Student: Which surface of the target does this antibody Fv cover? The target is the osmotically inducible protein OsmC from Synechococcales: MTSRTFQFRLRSSQGGPELTSQSVELERLSEEGDWQPQNPSLSTPPFRLHLIALLLCLHVHLISEARERQIPLQQVLADLSVTVSNSWDLEAVVAAFQLRLDPGASAEARAHASDEAIGAMRQRMQHSPVPRNRPAAVPMTLTIALQN

The starting binder is: VH: QVQLTESGPGLVAPSQSLSITCTVSGFSVNSNIFHWVRQPPGKGLEWLVVIYSSEIIFYNSALKSRLSISKDNSKSQVFLKMNSLQTDDTAMYYCARDFAMEYWGQGTTLTVSS VL: DIELTQSPATLSVTPGDSVSLSCRASQSVGLVLHWYQQKSHESPRLLIKYATRSLSGIPSRFSGSGSGTDFTLSINSVETEDFGMYFCQQNSDSHATFGGGTKLEIK

Here is the predicted structure of the unmutated complex.
């Protein structure tokens, strides 16, 4: 009856051909509708840590896939929405990623982020350790698009 | 409690631009996912765009060059803009909330006619 | 984009009949398929989300089944208020799409 939704967003930036992490900011949407910075620790509620791990696993594998494909990634914005039942069972996971490529990258480098490459990256991310170990009845939607 | 209400110009000449507004109440614009969907008279539903809480946006591929979406939390509004209108853009335009579109507005009719 | 093909286009029945509406996807959408009812001059109404999950307030005579590419909306013992249009919709990837609809009408 009264499902609730937990919402997180992540913003990260990368530099150089190795896509070295320059920043990673994680926020959770409060009940008041404000985005609040998250700094996970041992005092963080365990279920929240579980949801954060899901988002971070997707993000780490996105970066790894982009690096392998020589995609000139500059910034990532991610949205994670998780629906949970009254009994704290996962009901659905919705993840969306928006990628910004380095505006100084050549046309050849930008072409590495083809639709085919993005599709393959999406599949690899869905099968990464944390996402794949969710209960089979819990649907997950993962979308990735380029920002131009 | 949850209410969405679309408003727009009603009648527009070809080649002009559309601006329609979804005004919401009972919830925060920033905390929700919104879609725009249209329905030409006597025809089916066509999805146009989604905006996520984080402001990630995905557009209908065929219409991407003519569409933009934005939101203003202080006004409790979500906006759809469409350029270069033609007569086949005549339709009912709906805003809807949630990933699986659980809440819908009543729609606003746009007629594109010279 | 993923195409959804609904069949039949029109289904004529007598109240009390049980019916099945089909939605077929051009590629797998997993479970990310939703069913809507639209009565004349009304906004669409979400009936079933994620293939099988009924929304609160939806009569139990409505049920959904399927996964991947083949989906069914079942209505057991159609009532007069059930006549109208039925649409399936997927958003398993970045671009949502609707099926063309099935019209349920009185015989």

Tutor: Mostly a face of beta strands, with neighbouring loops. Structures here are computed, and each change's effect is inferred from how a model rates the interface, without any measurement. Binder residues are marked heavy or light and numbered sequentially along each chain; unmarked residues are the target's.

Student: What does light D93R do? That CDR-L3 aspartate only grazes Thr143.

Tutor: It ranks about level, so the start remains the running best. The arginine hydrogen-bonds to Thr143 through the backbone but lies against the similarly charged Arg122. Gain and repulsion may cancel.

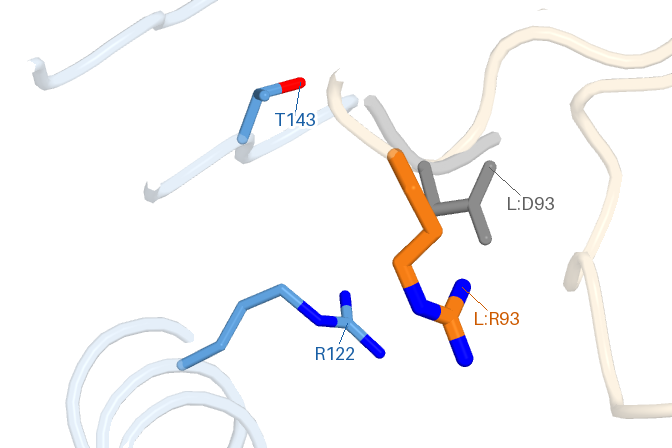
Light D93R near Arg122 and Thr143, with the old side chain gray, the new one orange and target residues blue. Here and below, any dashes link polar atoms that lie close in one sampled model; the discussion ignores those that don't recur across predictions.

Student: And heavy S54D/F58S with light V32S? In CDR-H2, heavy Ser54 meets Arg9 and hydrogen-bonds to Asp79, while heavy Phe58 covers Ala96, Thr143 and Ala145. Light Val32 brushes Thr141.

Tutor: This mutant is predicted to destabilize the complex greatly, and has no reliable pose. An aspartate facing Asp79 could be repelled, and serine cannot cover what a ring does.

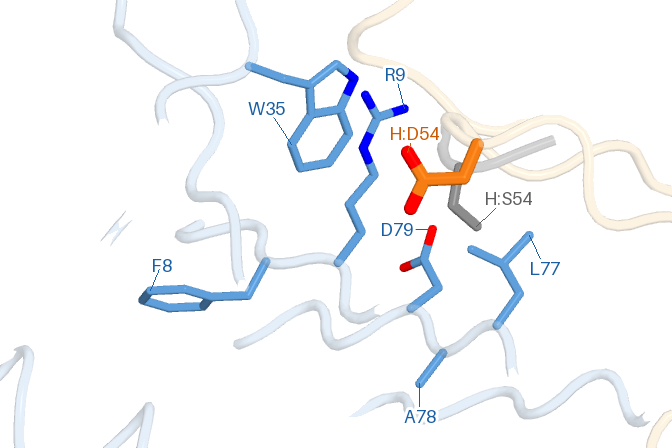
Heavy S54D, overlaid on the earlier pose, near Arg9 and Asp79.

Student: What about heavy I56V with light Y50H/R53N?

Tutor: Heavy Ile56 rests on Leu77, Ala78, Ala96, Phe97 and Gln98. In CDR-L2, light Tyr50 contacts Ala92 and Pro139, and light Arg53 hydrogen-bonds to the Glu91 and Ala137 backbones. The mutant ranks far lower. Its placement is uncertain, but three shorter side chains may fall short of their partners.

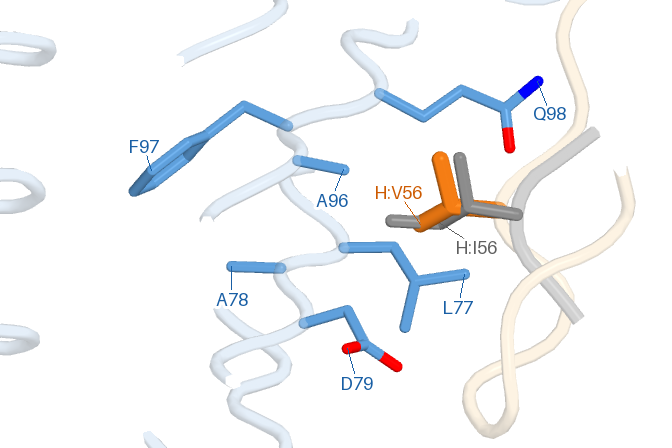
Heavy I56V among Leu77, Ala96 and Gln98.

Student: Suppose heavy S54N/I56Y/F58M replaces the CDR-H2 residues touching Asp79, Leu77 and Ala145, respectively?

Tutor: Affinity is expected to drop sharply. No dependable pose emerges; perhaps the bulkier asparagine and tyrosine crowd a loop that lies close against the strands.

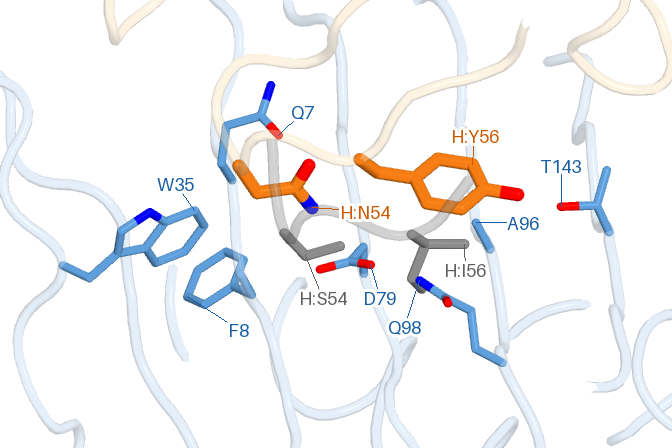
Heavy I56Y and S54N near Asp79, Ala96 and Gln98.

Student: How does heavy S31R/S54D/I56V fare? Heavy Ser31, in CDR-H1, touches Leu29 and makes a backbone hydrogen bond to Gln7; the other two sit by Asp79 and Leu77.

Tutor: Far lower in rank, with no trustworthy contacts to read. Charge repulsion at Asp79 is again a suspect, though the changes cannot be separated.

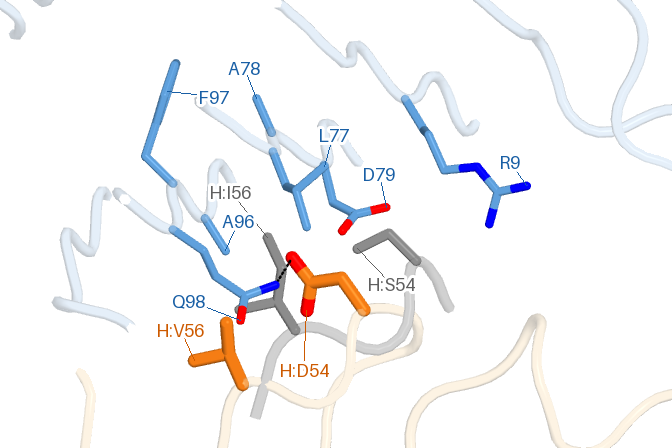
Heavy S54D and I56V near Arg9, Leu77 and Asp79.

Student: Take heavy I56A/F99L with light D93L. Heavy Ile56 covers the Leu77 patch, heavy Phe99 in CDR-H3 lies on Val94 and Thr141, and light Asp93 skims Thr143.

Tutor: Strong destabilization of the complex is predicted. The model cannot place this mutant convincingly, possibly because two hydrophobic contacts shrink at once.

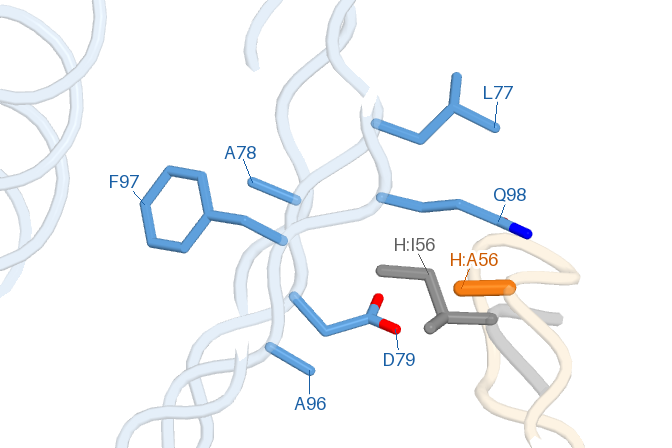
Heavy I56A beside Leu77, Ala96 and Phe97.

Student: What of heavy S53D/I57R/F99S?

Tutor: Heavy Ser53 hydrogen-bonds to Gln7 and touches Trp35, heavy Ile57 has no lasting contact, and heavy Phe99 spans Val94 and Thr141. The mutant ranks lower. Heavy Asp53 trades the Gln7 bond for a backbone bond to Asp79, heavy Arg57 grazes Gln98, and heavy Ser99 keeps only Val94. Losing Gln7 and Thr141 may outweigh the gains, which include a bond from light Ser94 to the Ile144 backbone.

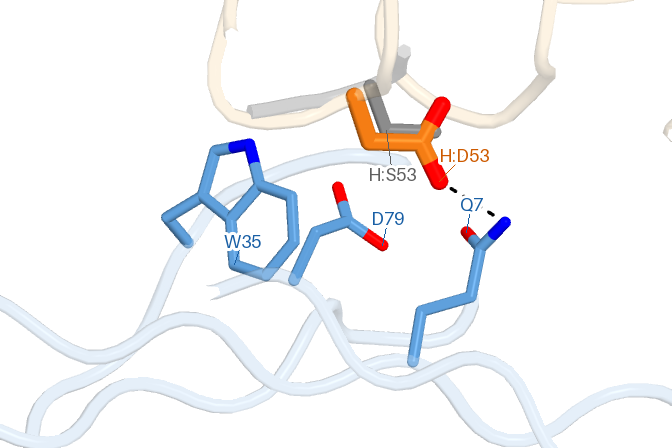
Heavy S53D with Gln7, Trp35 and Asp79.

Student: And heavy I56Q alone, where isoleucine lies across Leu77, Ala78 and Ala96 through Gln98?

Tutor: That is expected to reduce affinity. Glutamine hydrogen-bonds to the Ala96 backbone, and neighbouring residues pick up Gln98, but contact with Ala78 and Phe97 goes, as does heavy Ser54's backbone bond to Asp79. This largely nonpolar patch seems to prefer hydrophobic packing to an added polar bond.

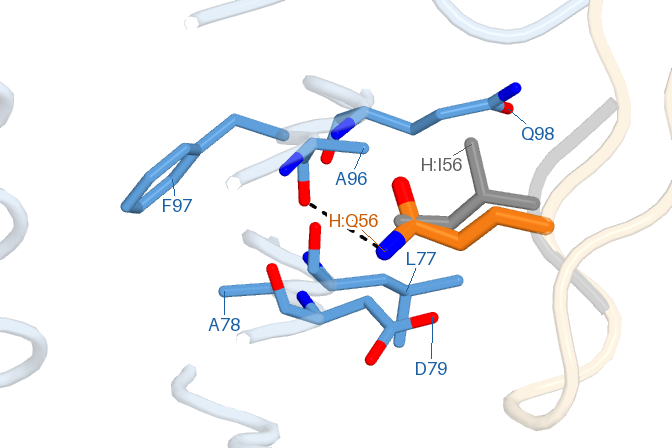
Heavy I56Q among Leu77, Ala78, Ala96 and Phe97.

Student: Consider heavy S53F/S54T/F99M. The serines bond to Gln7 and Asp79, respectively, and the phenylalanine covers Val94 and Thr141.

Tutor: It is predicted to destabilize the complex. Heavy Thr54 preserves the serine's contacts. Heavy Phe53 spreads over Gln7, Trp35, Asp79 and Ser81 without the hydrogen bond, while heavy Met99 misses Thr141 and heavy Phe58 leaves Ala96. Those losses plausibly outweigh the added contacts.

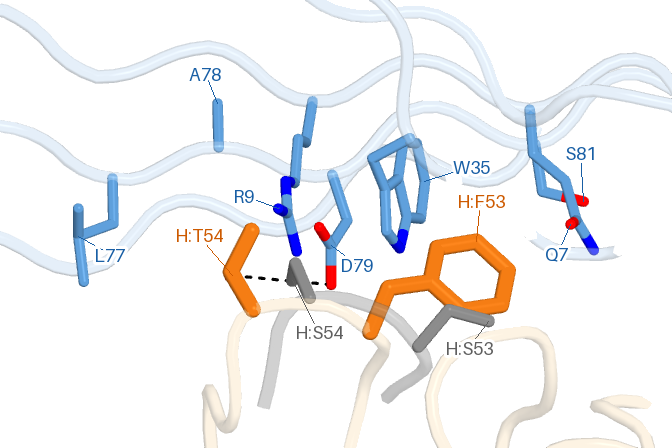
Heavy S54T and S53F near Gln7, Trp35 and Asp79.

Student: What happens with heavy S53T and light Y50A/S92R? Heavy Ser53 bonds to Gln7, light Tyr50 lies against Ala92 and Pro139, and light Ser92 brushes Arg122, Thr141 and Leu142.

Tutor: A large reduction in affinity is expected, and the pose is unresolved. Removing the ring from Pro139 or bringing positive charge toward Arg122 could contribute.

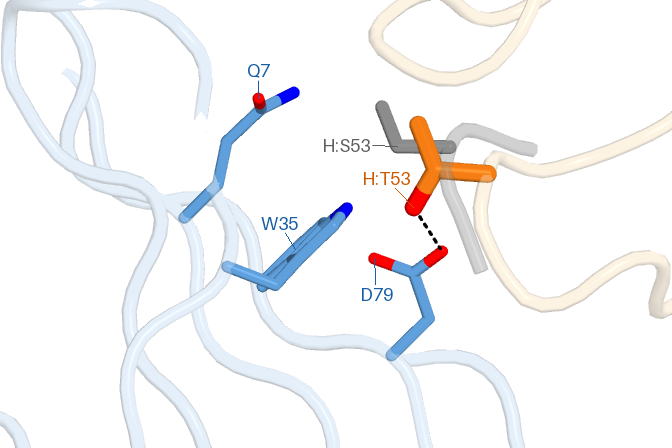
Heavy S53T beside Gln7, Trp35 and Asp79.

Student: How about heavy Y52A/F58E with light L31F?

Tutor: Heavy Tyr52 contacts Asp79 and Ala96, heavy Phe58 covers Ala96, Thr143 and Ala145, and light Leu31 just reaches Ala137 and Pro139. This ranks much lower, without a credible pose. Both rings over Ala96 are gone, which probably leaves that flat surface poorly covered.

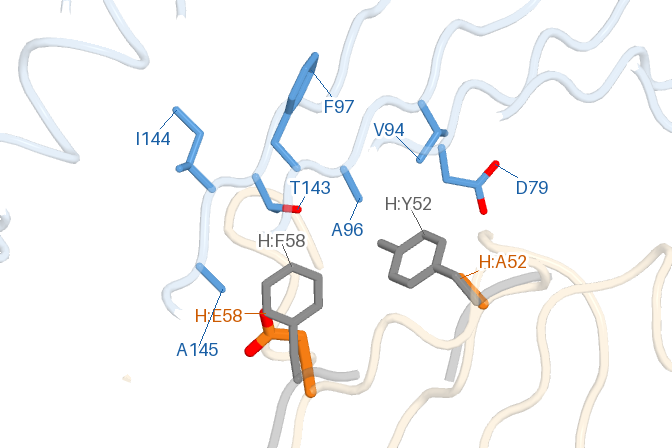
Heavy F58E and Y52A around Asp79, Ala96 and Thr143.

Student: Heavy Y52I/F99V with light Y50L swaps the rings on Ala96, Val94 and Pro139 for aliphatic side chains. What follows?

Tutor: The prediction is a severely destabilized complex with no settled arrangement. Hydrophobicity alone may be insufficient without the reach and flat shape of a ring.

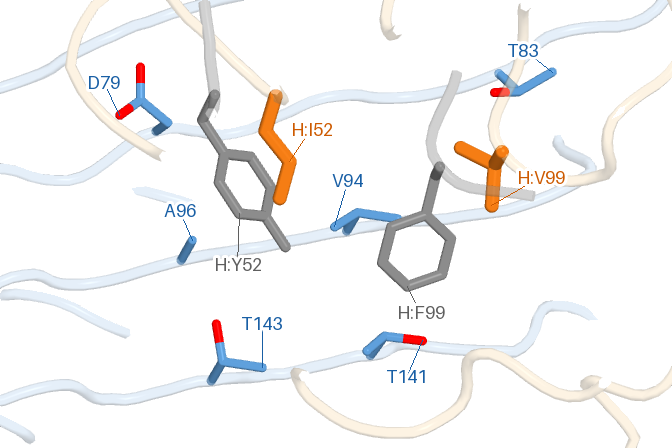
Heavy Y52I and F99V near Val94, Ala96 and Thr141.

Student: And heavy Y52F, at the tyrosine against Asp79 and Ala96?

Tutor: This is expected to enhance affinity and becomes the running best. Phenylalanine keeps both contacts and adds Val94. Light Asp93 and light Ser94 gain backbone hydrogen bonds to Thr143, and light Leu31 settles on Pro139. Dropping the hydroxyl probably lets the ring sit more comfortably on nonpolar residues.

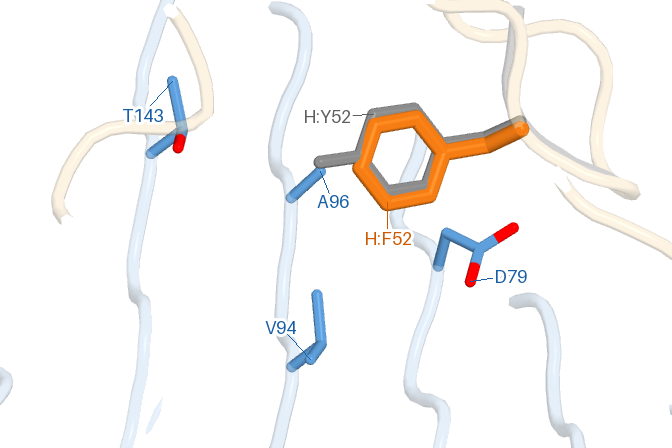
Heavy Y52F with Asp79, Val94, Ala96 and Thr143.

Student: On that background, what does heavy S54K do, replacing the serine that touches Arg9 and bonds to Asp79?

Tutor: It ranks below the running best. Lysine finds no steady partner, even with Asp79 available. Heavy Glu55 gains a salt bridge to Arg11, but heavy Ser53's bond to Gln7 and both new backbone bonds to Thr143 disappear. The site apparently suits a small hydroxyl better than a long, charged side chain.

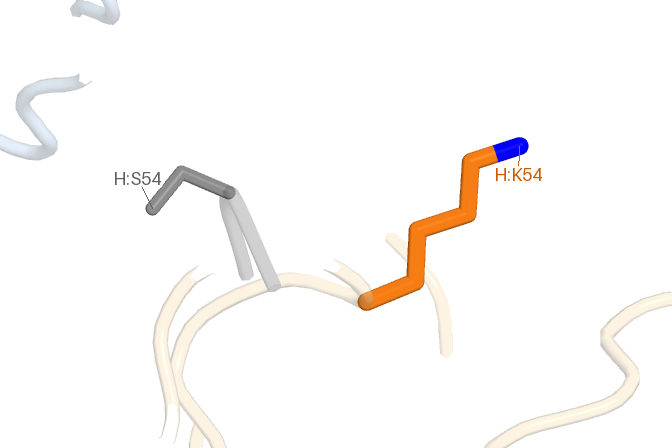
Heavy S54K, with the old binder overlaid on the new pose and no target residue near enough to draw.

Student: What about heavy F52K with light L31W/D93H? Heavy Phe52 covers Asp79, Val94 and Ala96, light Leu31 meets Ala137 and Pro139, and light Asp93 has its backbone bond to Thr143.

Tutor: Expected affinity falls steeply, and the pose is unreliable. Charge over Val94 and Ala96 may be costly, though either light change could also matter.

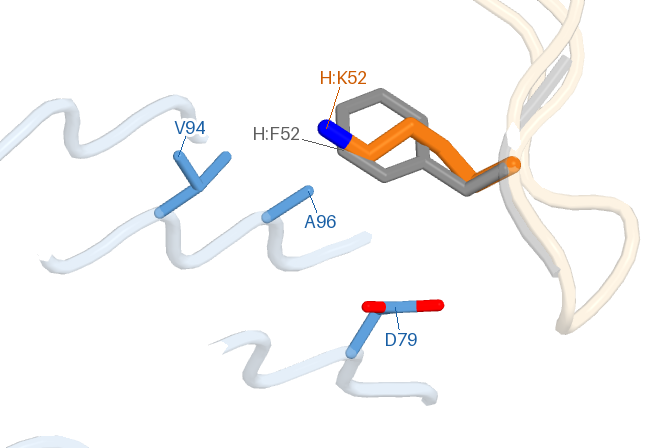
Heavy F52K, overlaid on the earlier pose, near Asp79, Val94 and Ala96.

Student: And heavy S28K/S31M with light S94T? Heavy Ser28 has no steady contact, heavy Ser31 makes its backbone bond to Gln7, and light Ser94 touches and hydrogen-bonds to Thr143.

Tutor: The mutant is predicted to stabilize the complex, making it the running best. Heavy Lys28 bonds to the Glu32 backbone, and heavy Met31 keeps the Gln7 bond while lying along Leu29, Glu31 and Gly33. Light Thr94 still touches Thr143 but loses the hydrogen bonds. Heavy Ile57 and heavy Phe58 pick up Gln98, while heavy Ile56 leaves Ala96. Longer CDR-H1 side chains reaching this acidic loop may explain the gain, but no change is isolated.

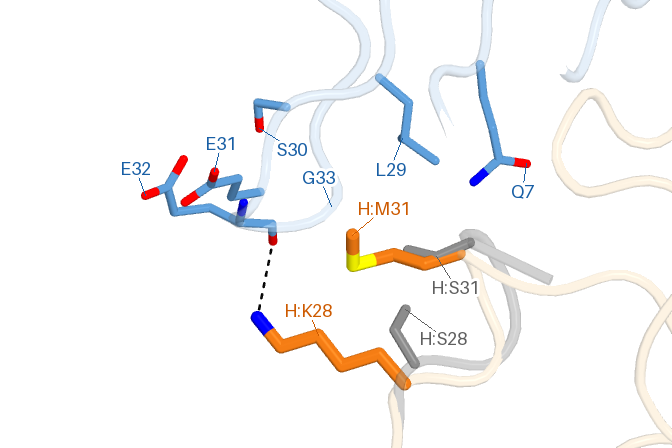
Heavy S31M and S28K beside Gln7, Leu29, Glu31 and Glu32.

Student: Which design is best overall?

Tutor: The one carrying heavy S28K/S31M/Y52F and light S94T. It ranks far higher than the start, with a confidently predicted interface: VH: QVQLTESGPGLVAPSQSLSITCTVSGFKVNMNIFHWVRQPPGKGLEWLVVIFSSEIIFYNSALKSRLSISKDNSKSQVFLKMNSLQTDDTAMYYCARDFAMEYWGQGTTLTVSS VL: DIELTQSPATLSVTPGDSVSLSCRASQSVGLVLHWYQQKSHESPRLLIKYATRSLSGIPSRFSGSGSGTDFTLSINSVETEDFGMYFCQQNSDTHATFGGGTKLEIK

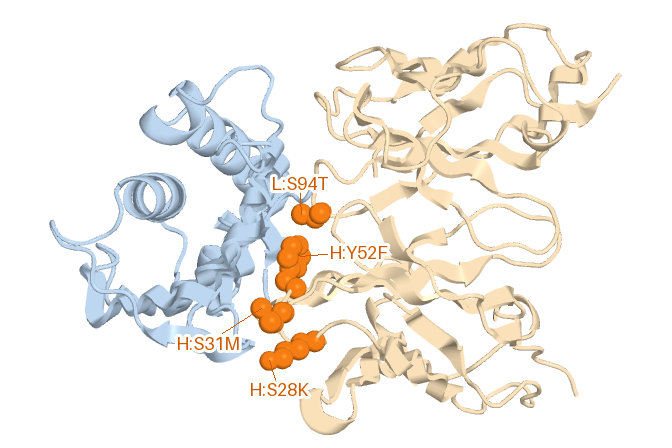
The final complex, target pale blue and binder pale orange, with changed side chains as orange spheres.

Student: So what does this target want?

Tutor: The predictions favor hydrophobic cover across its strands: phenylalanine at heavy 52 over Val94 and Ala96, and isoleucine at heavy 56 by Leu77. They also favor serine at heavy 54 for Asp79. Single changes support these three choices.

Combined changes suggest keeping rings at heavy 58, heavy 99 and light 50, heavy Ser53 for Gln7, and light Arg53 for backbone hydrogen bonds. Lysine at heavy 28 and methionine at heavy 31 appear to suit the loop around Glu32. The predictions argue against shrinking the central rings, making heavy 56 polar, or putting either charge at heavy 54.